Q: Which sequences are we starting from?

A: The target is a DJ-1/PfpI family protein from Actinomycetes: MPTSRSPTLDPSDYVAIVVPGGRAPEYIRNNKDAQRIVQYFFEKDRPVAATCHGPLLLAASGVLNGRTSSAYPELAVDVETAGGVFENGAAVVDGQLVTARAWPDNGPWMRAFLEVLDAAGARAAA

The starting design is a 94-residue minibinder: GDAAAARLAFFDELRRAFRDNPDVAEVELVVDDDDDGRGQAVVIRGRRGVRLTVYSVRRRSSPRSRRERARHIREIFEYLAASRRPSVLVLVVD

The predicted pose of the binder on its target:
């Protein structure tokens, strides 16, 4: 994306982020704007849901060290190289982070994400 | 350019995916005059207050790929629409 004088996205406006994946590993690894957005949600301890190739963006953002994450199963090495622990599961929860393998996991993935959203909302209200 | 056209085509698929959905109050394309004028995001507002902002950093896509992603985002919305009113960002990196 070309940079413009009038940016349209401020991550602070959102309580949570969902990263549903993509198919361009080279682009994901080099997209600094997307990485900065992801980093913001981890820095603020806000809920993050990722599925399929979405965890590749998390890995590239440097946020997976010490975290357990699922992903499209062929990305296990990418999660591990980034310092994470790969778990092949439909709804892998590690604190603020909820990850899944692909679209067949959408049910358990989104149900787990709703619980993380509720917990985050309770903390903010207190 | 090709990236801008791909983003607009994807946003059109999103509008189609949410057309006639009883839980959707509004689908709005947010246009940035300083970025070739093609828009940066699609905001889907649910009738019960959920706001889902789909921000795409898309460079190229096929029609099938766009339809599949739009369907996936509709499913995400459907899970979130019955909850309370969170503002959730969906970041699409293709």
């Amino acid at each position: 994306m070309p940079t413009s004088r009038s940016p349209t996205l401020d991550p602070s406006d959102y309580v949570a982020i969902v990263v549903p994946g993509g198919r361009a590993p080279e682009y994901i690894r080099n997209n600094k704007d997307a990485q900065r957005i992801v980093q913001y949600f981890f820095e603020k301890d806000r809920p993050v849901a990722a599925t399929c190739h979405g965890p590749l963006l998390l890995a590239a953002s440097g946020v997976l060290n010490g975290r357990t994450s699922s992903a499209y199963p062929e990305l296990a090495v990418d999660v591990e190289t980034a310092g994470g622990v790969f778990e092949n599961g439909a709804a892998v929860v590690d604190g603020q982070l909820v990850t899944a393998r692909a679209w067949p996991d959408n049910g358990p993935w989104m149900r787990a994400f709703l619980e993380v959203l509720d917990a985050a909302g309770a903390r903010a209200a207190a | 350019g090709d990236a801008a056209a791909a983003r607009l085509a994807f946003f059109d698929e999103l509008r189609r995916a949410f057309r006639d959905n009883p839980d959707v109050a509004e689908v709005e394309l947010v246009v940035d005059d300083d970025d070739d004028g093609r828009g940066q995001a699609v905001v889907i507002r649910g009738r019960r207050g959920v706001r889902l902002t789909v921000y795409s950093v898309r460079r190229r896509s096929s029609p099938r790929s766009r339809r599949e992603r739009a369907r996936h985002i509709r499913e995400i919305f459907e899970y979130l629409a019955a909850s309370r009113r969170p503002s959730v960002l969906v970041l699409v990196v293709d």

Q: Where does the binder sit?

A: Its fourth strand pairs with the target's strand at Ala16 to Val18, among hydrophobic side chains such as Leu9, Ile17 and Phe41. Its second helix lies across the target's Pro20, Asn106, Trp109, Met110 and Leu114. All structures and effects on binding here come from computation, with nothing measured.

Q: What does the mutant with V88D and L89F do?

A: It is predicted to be very harmful, leaving no reliable pose. In the binder's fourth strand, Val88 rests on the target's Ala16, while Leu89 nestles among Leu9, Tyr14, Ile17 and Phe41. A buried charge, an oversized ring or both could disrupt the pairing.

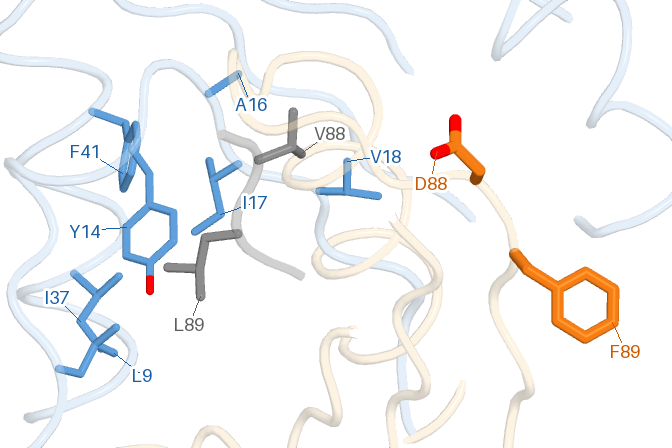
V88D and L89F overlaid on the earlier pose near the target's Tyr14, Ala16 and Phe41, with old side chains gray, new ones orange and target residues blue. Dashes in these pictures mark polar contacts in a single prediction; a bond that most other predictions lack is treated as absent in the text.

Q: And A41E with S87R?

A: This pair is predicted to be helpful and becomes the running best. In the second strand, Ala41 had no lasting contact, but Glu41 touches the target's Leu9 and hydrogen-bonds to its backbone. Loop residue 87 leaves the target's Tyr14 and Val15 to lie against Leu117 and form a salt bridge with Asp118. The pose shifts too, so neither swap can take sole credit.

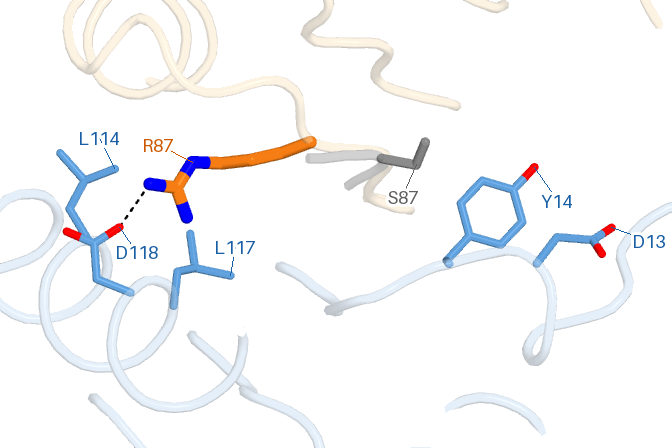
S87R with the target's Tyr14, Leu117 and Asp118.

Q: What about R58Y and H72L on that background?

A: The prediction is that they are harmful. The binder's loop residue Arg58 lay against the target's Ala24 and Tyr27, contacts that tyrosine drops. In the second helix, His72 hydrogen-bonded to the target's Trp103 and Asn106. Leucine still touches Pro20, but its side chain cannot form such bonds.

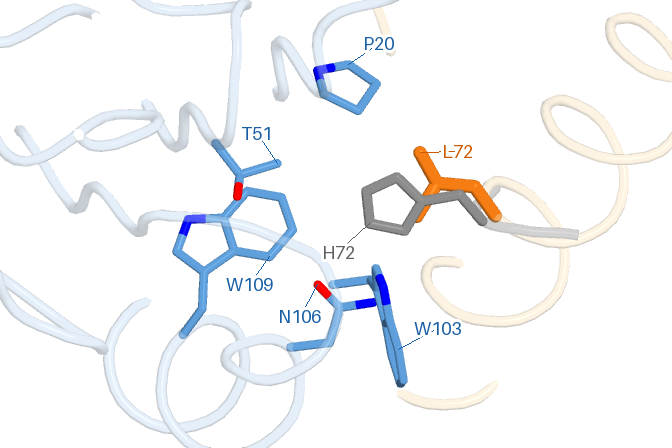
H72L with the target's Pro20, Trp103 and Asn106.

Q: How do E41L and I76L fare?

A: They are predicted to be harmful. Leu41 only brushes the target's Leu9 and loses the backbone hydrogen bond. In the second helix, Leu76 keeps the target's Val18 and Met110 but loses Trp109, so isoleucine's branching may fit this patch better.

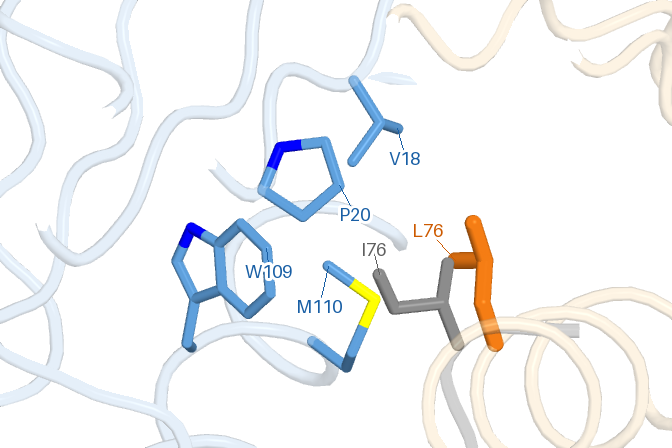
I76L with the target's Val18, Trp109 and Met110.

Q: What happens with G37F and E75A?

A: This mutant is predicted to be harmless, with no gain, so it is not kept. The binder's loop residue Gly37 only grazed the target, and phenylalanine finds no stable contact. Ala75 gives up a hydrogen bond to the target's Asn106. That bond seems dispensable, though new contacts in the shifted pose may compensate.

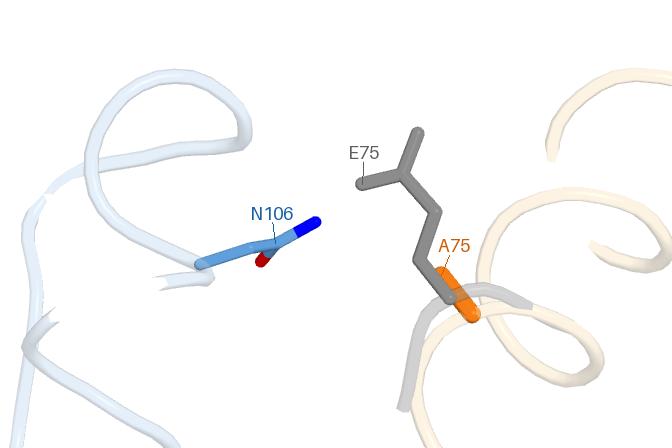
E75A with the target's Asn106.

Q: And E41D with R85Q?

A: A harmful effect is predicted. The shorter Asp41 no longer reaches the target's Leu9. The binder's loop residue Arg85 formed a salt bridge with the target's Asp118, whereas neutral glutamine simply leans on Leu117. Either loss could contribute.

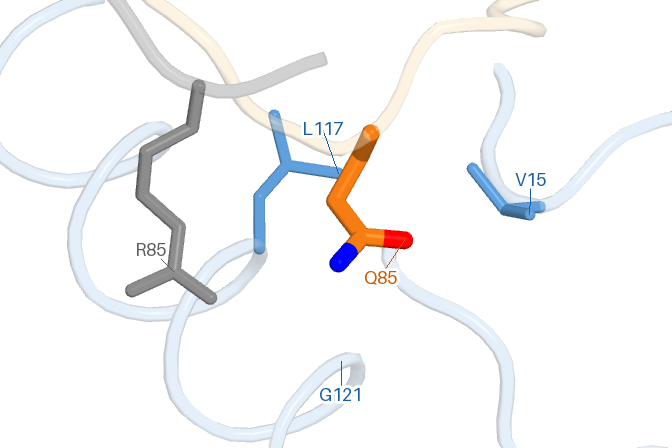
R85Q near the target's Val15 and Leu117, with the old binder overlaid on the new pose.

Q: What comes of H72W and V90E?

A: Together they are predicted to be very harmful, and no dependable pose emerges. In the running best, the binder's Val90 sits among the target's Tyr14, Ile17 and Phe41, a poor setting for a charge. Tryptophan may also crowd the space His72 occupies beside the target's Pro20 and Trp103.

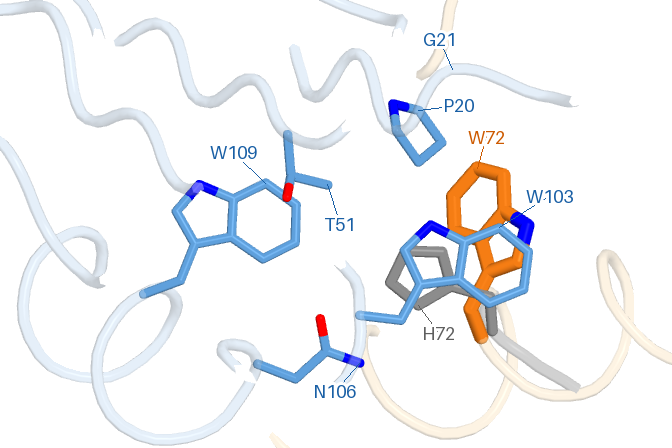
H72W overlaid on the earlier pose, with the target's Pro20, Trp103 and Asn106.

Q: What about R38E with I76E?

A: This mutant is predicted to be severely harmful. The binder's loop residue 38 loses its hydrogen bond to the backbone of the target's Ser6, although it also stops placing a positive charge near Arg5. Glu76 largely withdraws from the target's Val18, Trp109 and Met110, and the pose moves. That hydrophobic patch probably rejects a carboxylate.

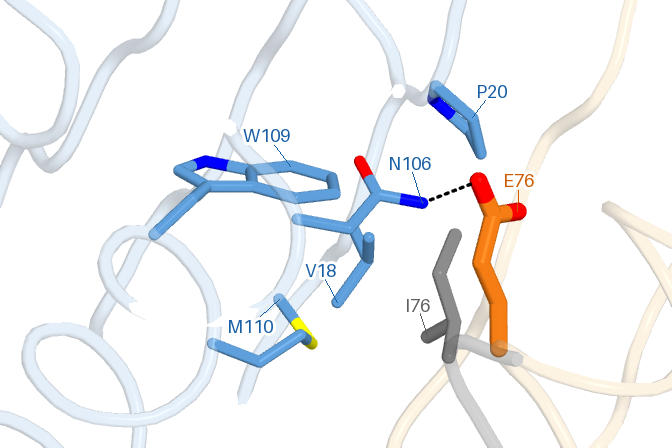
I76E with the target's Val18, Trp109 and Met110.

Q: How about G1S and D32Q?

A: They are predicted to be helpful, and both carry forward in the new running best. Neither loop position holds a target contact before or after, so their own contacts do not explain the gain. The pose shifts, with the binder's Arg58 bonding to the backbone of the target's Gly21, and its Leu80 and Arg85 meeting the target's Leu114.

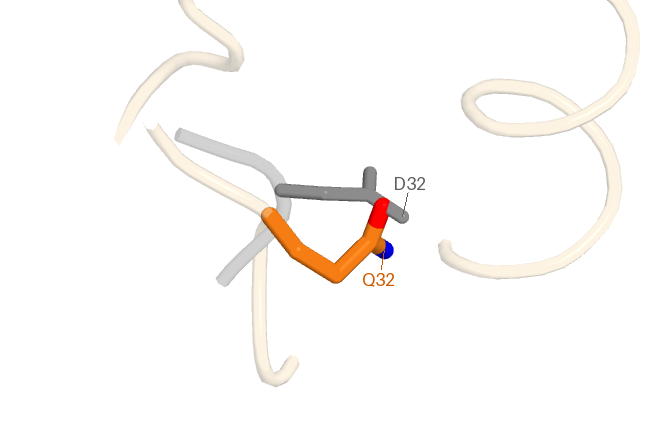
D32Q, with no target residue near enough to draw.

Q: What do R38I and V92Y do from there?

A: The pair is predicted to be very harmful, with no trustworthy pose. The binder's Arg38 by now only skims the target's Arg5 to Pro7. Its Val92, in the fourth strand, sits against the target's Pro20, where tyrosine may be too large, though the swaps cannot be separated.

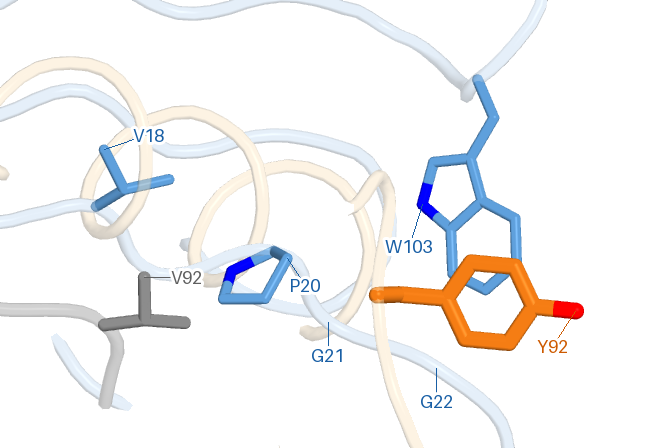
V92Y overlaid on the earlier pose, with the target's Val18, Pro20 and Trp103.

Q: And D33P with G39V?

A: These are predicted to be harmful, although neither binder position engages the target in either form. The pose changes, and the binder's Val57 leaves the target's Ile28 and Asn31. Adding proline and removing glycine both restrict a backbone, so the loop's shape may be responsible.

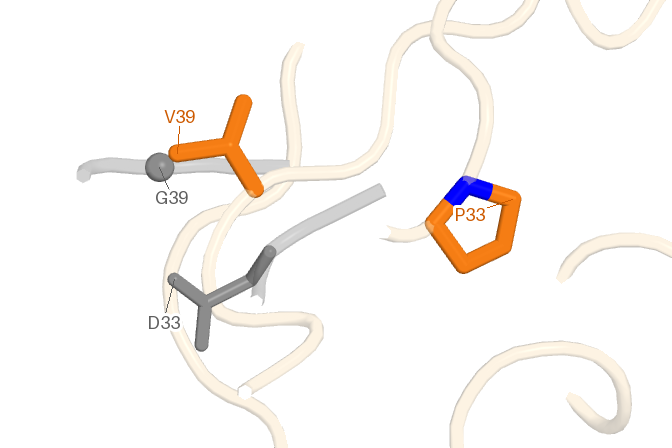
D33P and G39V, with no target residue near enough to draw.

Q: What if D33P comes with H72E?

A: That combination is predicted to be harmful. The binder's Pro33 again makes no contact. Glu72 loses histidine's hydrogen bonds to the target's Trp103 and Asn106 and only grazes Pro20, Gly21 and Thr51. Since Pro33 appears in the previous mutant too, the glutamate may not be the whole cause.

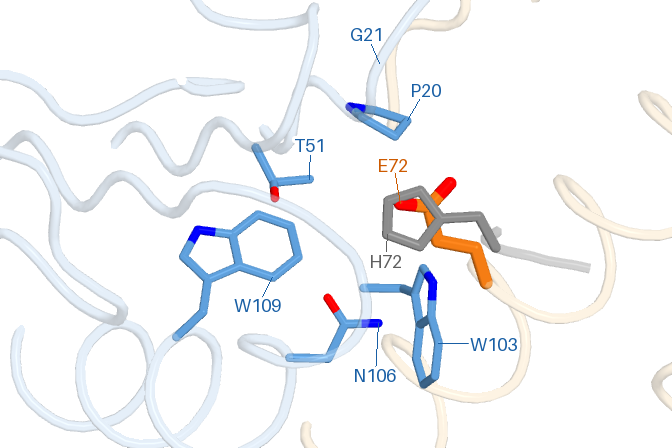
H72E with the target's Pro20, Thr51, Trp103 and Asn106.

Q: What about E41D and V93L?

A: This mutant is predicted to be harmless but no better, so the running best stays. Asp41 loosens its contact with the target's Leu9. At the end of the fourth strand, Leu93 keeps the backbone bond to the target's Val18 and adds contacts with Ile17, Ala34 and Leu57. The changes may cancel, or both may matter little.

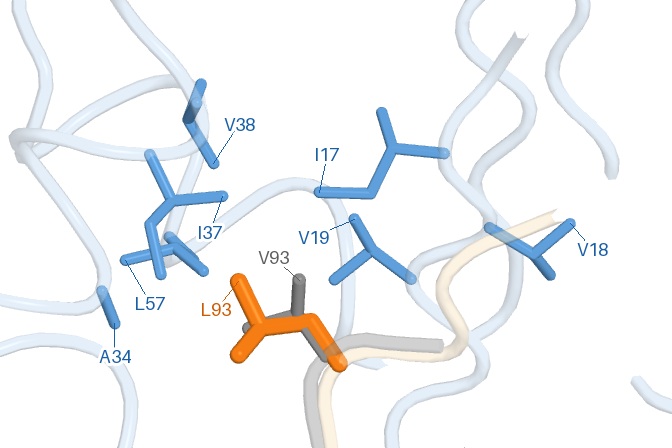
V93L with the target's Ile17, Val18, Ala34 and Leu57.

Q: How do E41P and R58D turn out?

A: They are predicted to be strongly harmful. Pro41 loses the target's Leu9, and proline fits poorly in strands. Arg58 donated hydrogen bonds to the backbone at the target's Gly21 and Arg23. Aspartate's short, negative side chain cannot do that, and it merely brushes Tyr27 in a shifted pose.

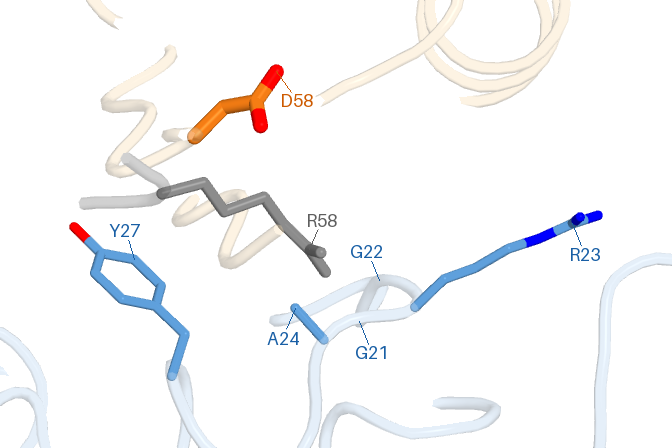
R58D with the target's Gly21, Arg23 and Tyr27.

Q: And R69A with H72N?

A: The predicted effect is harmful. In the second helix, Arg69 had only glancing contact with the target's Gly21 and Trp103, and alanine has none. Asn72 is polar yet scarcely reaches the target's Trp103 and Asn106, suggesting that histidine's ring and reach matter along with its polarity.

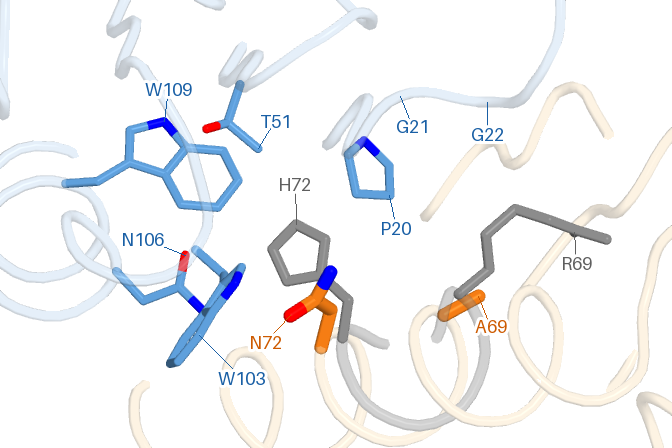
H72N and R69A with the target's Gly21, Trp103 and Asn106.

Q: What about R58L and Y79N?

A: This pair is predicted to be very harmful, and no credible pose remains. Leucine cannot replace Arg58's side-chain bonds to the target's backbone. In the second helix, Tyr79 covered the target's Asn106, Gly107 and Met110, a surface that the smaller asparagine probably cannot span.

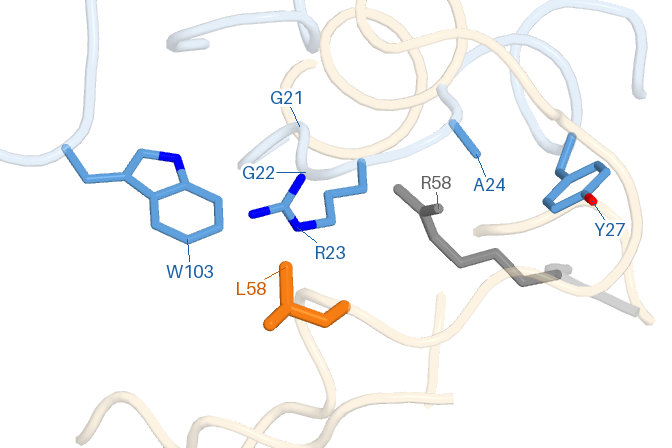
R58L overlaid on the earlier pose, with the target's Gly21, Arg23 and Tyr27.

Q: Which design is best overall?

A: The one carrying G1S, D32Q, A41E and S87R, which has a confidently modelled interface and is predicted to bind better than the start: SDAAAARLAFFDELRRAFRDNPDVAEVELVVQDDDDGRGQEVVIRGRRGVRLTVYSVRRRSSPRSRRERARHIREIFEYLAASRRPRVLVLVVD

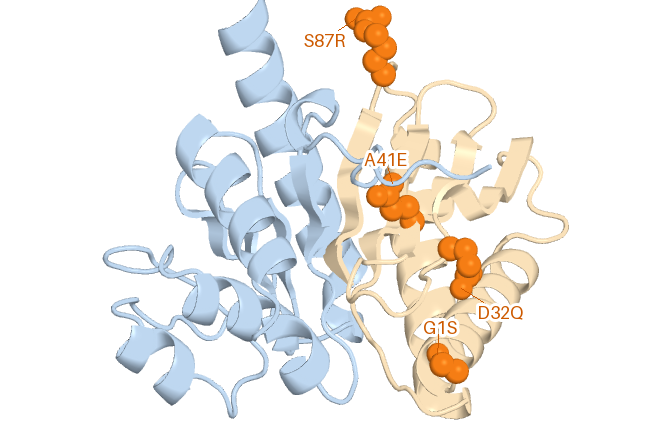
The final complex, with the target pale blue, the binder pale orange and side chains that differ from the start as orange spheres.

Q: What does this target want from a binder?

A: The predictions favor a strand with aliphatic side chains, here Leu89 to Val93, paired with the target's backbone from Val15 to Val18 and covering Tyr14, Ile17 and Pro20. Beside it, they favor a helix whose Ile76, Tyr79 and Leu80 cover the target's hydrophobic surface from Gly107 to Leu114.

Around that core, the favored binder has His72 bonding to the target's Trp103 and Asn106, Arg58 reaching the backbone at Gly21 and Arg23, Arg85 pairing with Asp118, and Glu41 against Leu9. The binder's positions 37, 75 and 93 appear more forgiving.

The predictions argue against acids on the hydrophobic surfaces, large rings at the binder's positions 89 and 92, replacing His72 or Arg58, and restricting the loop spanning positions 33 to 39. Because the swaps come in pairs, each preference is an inference rather than an isolated effect.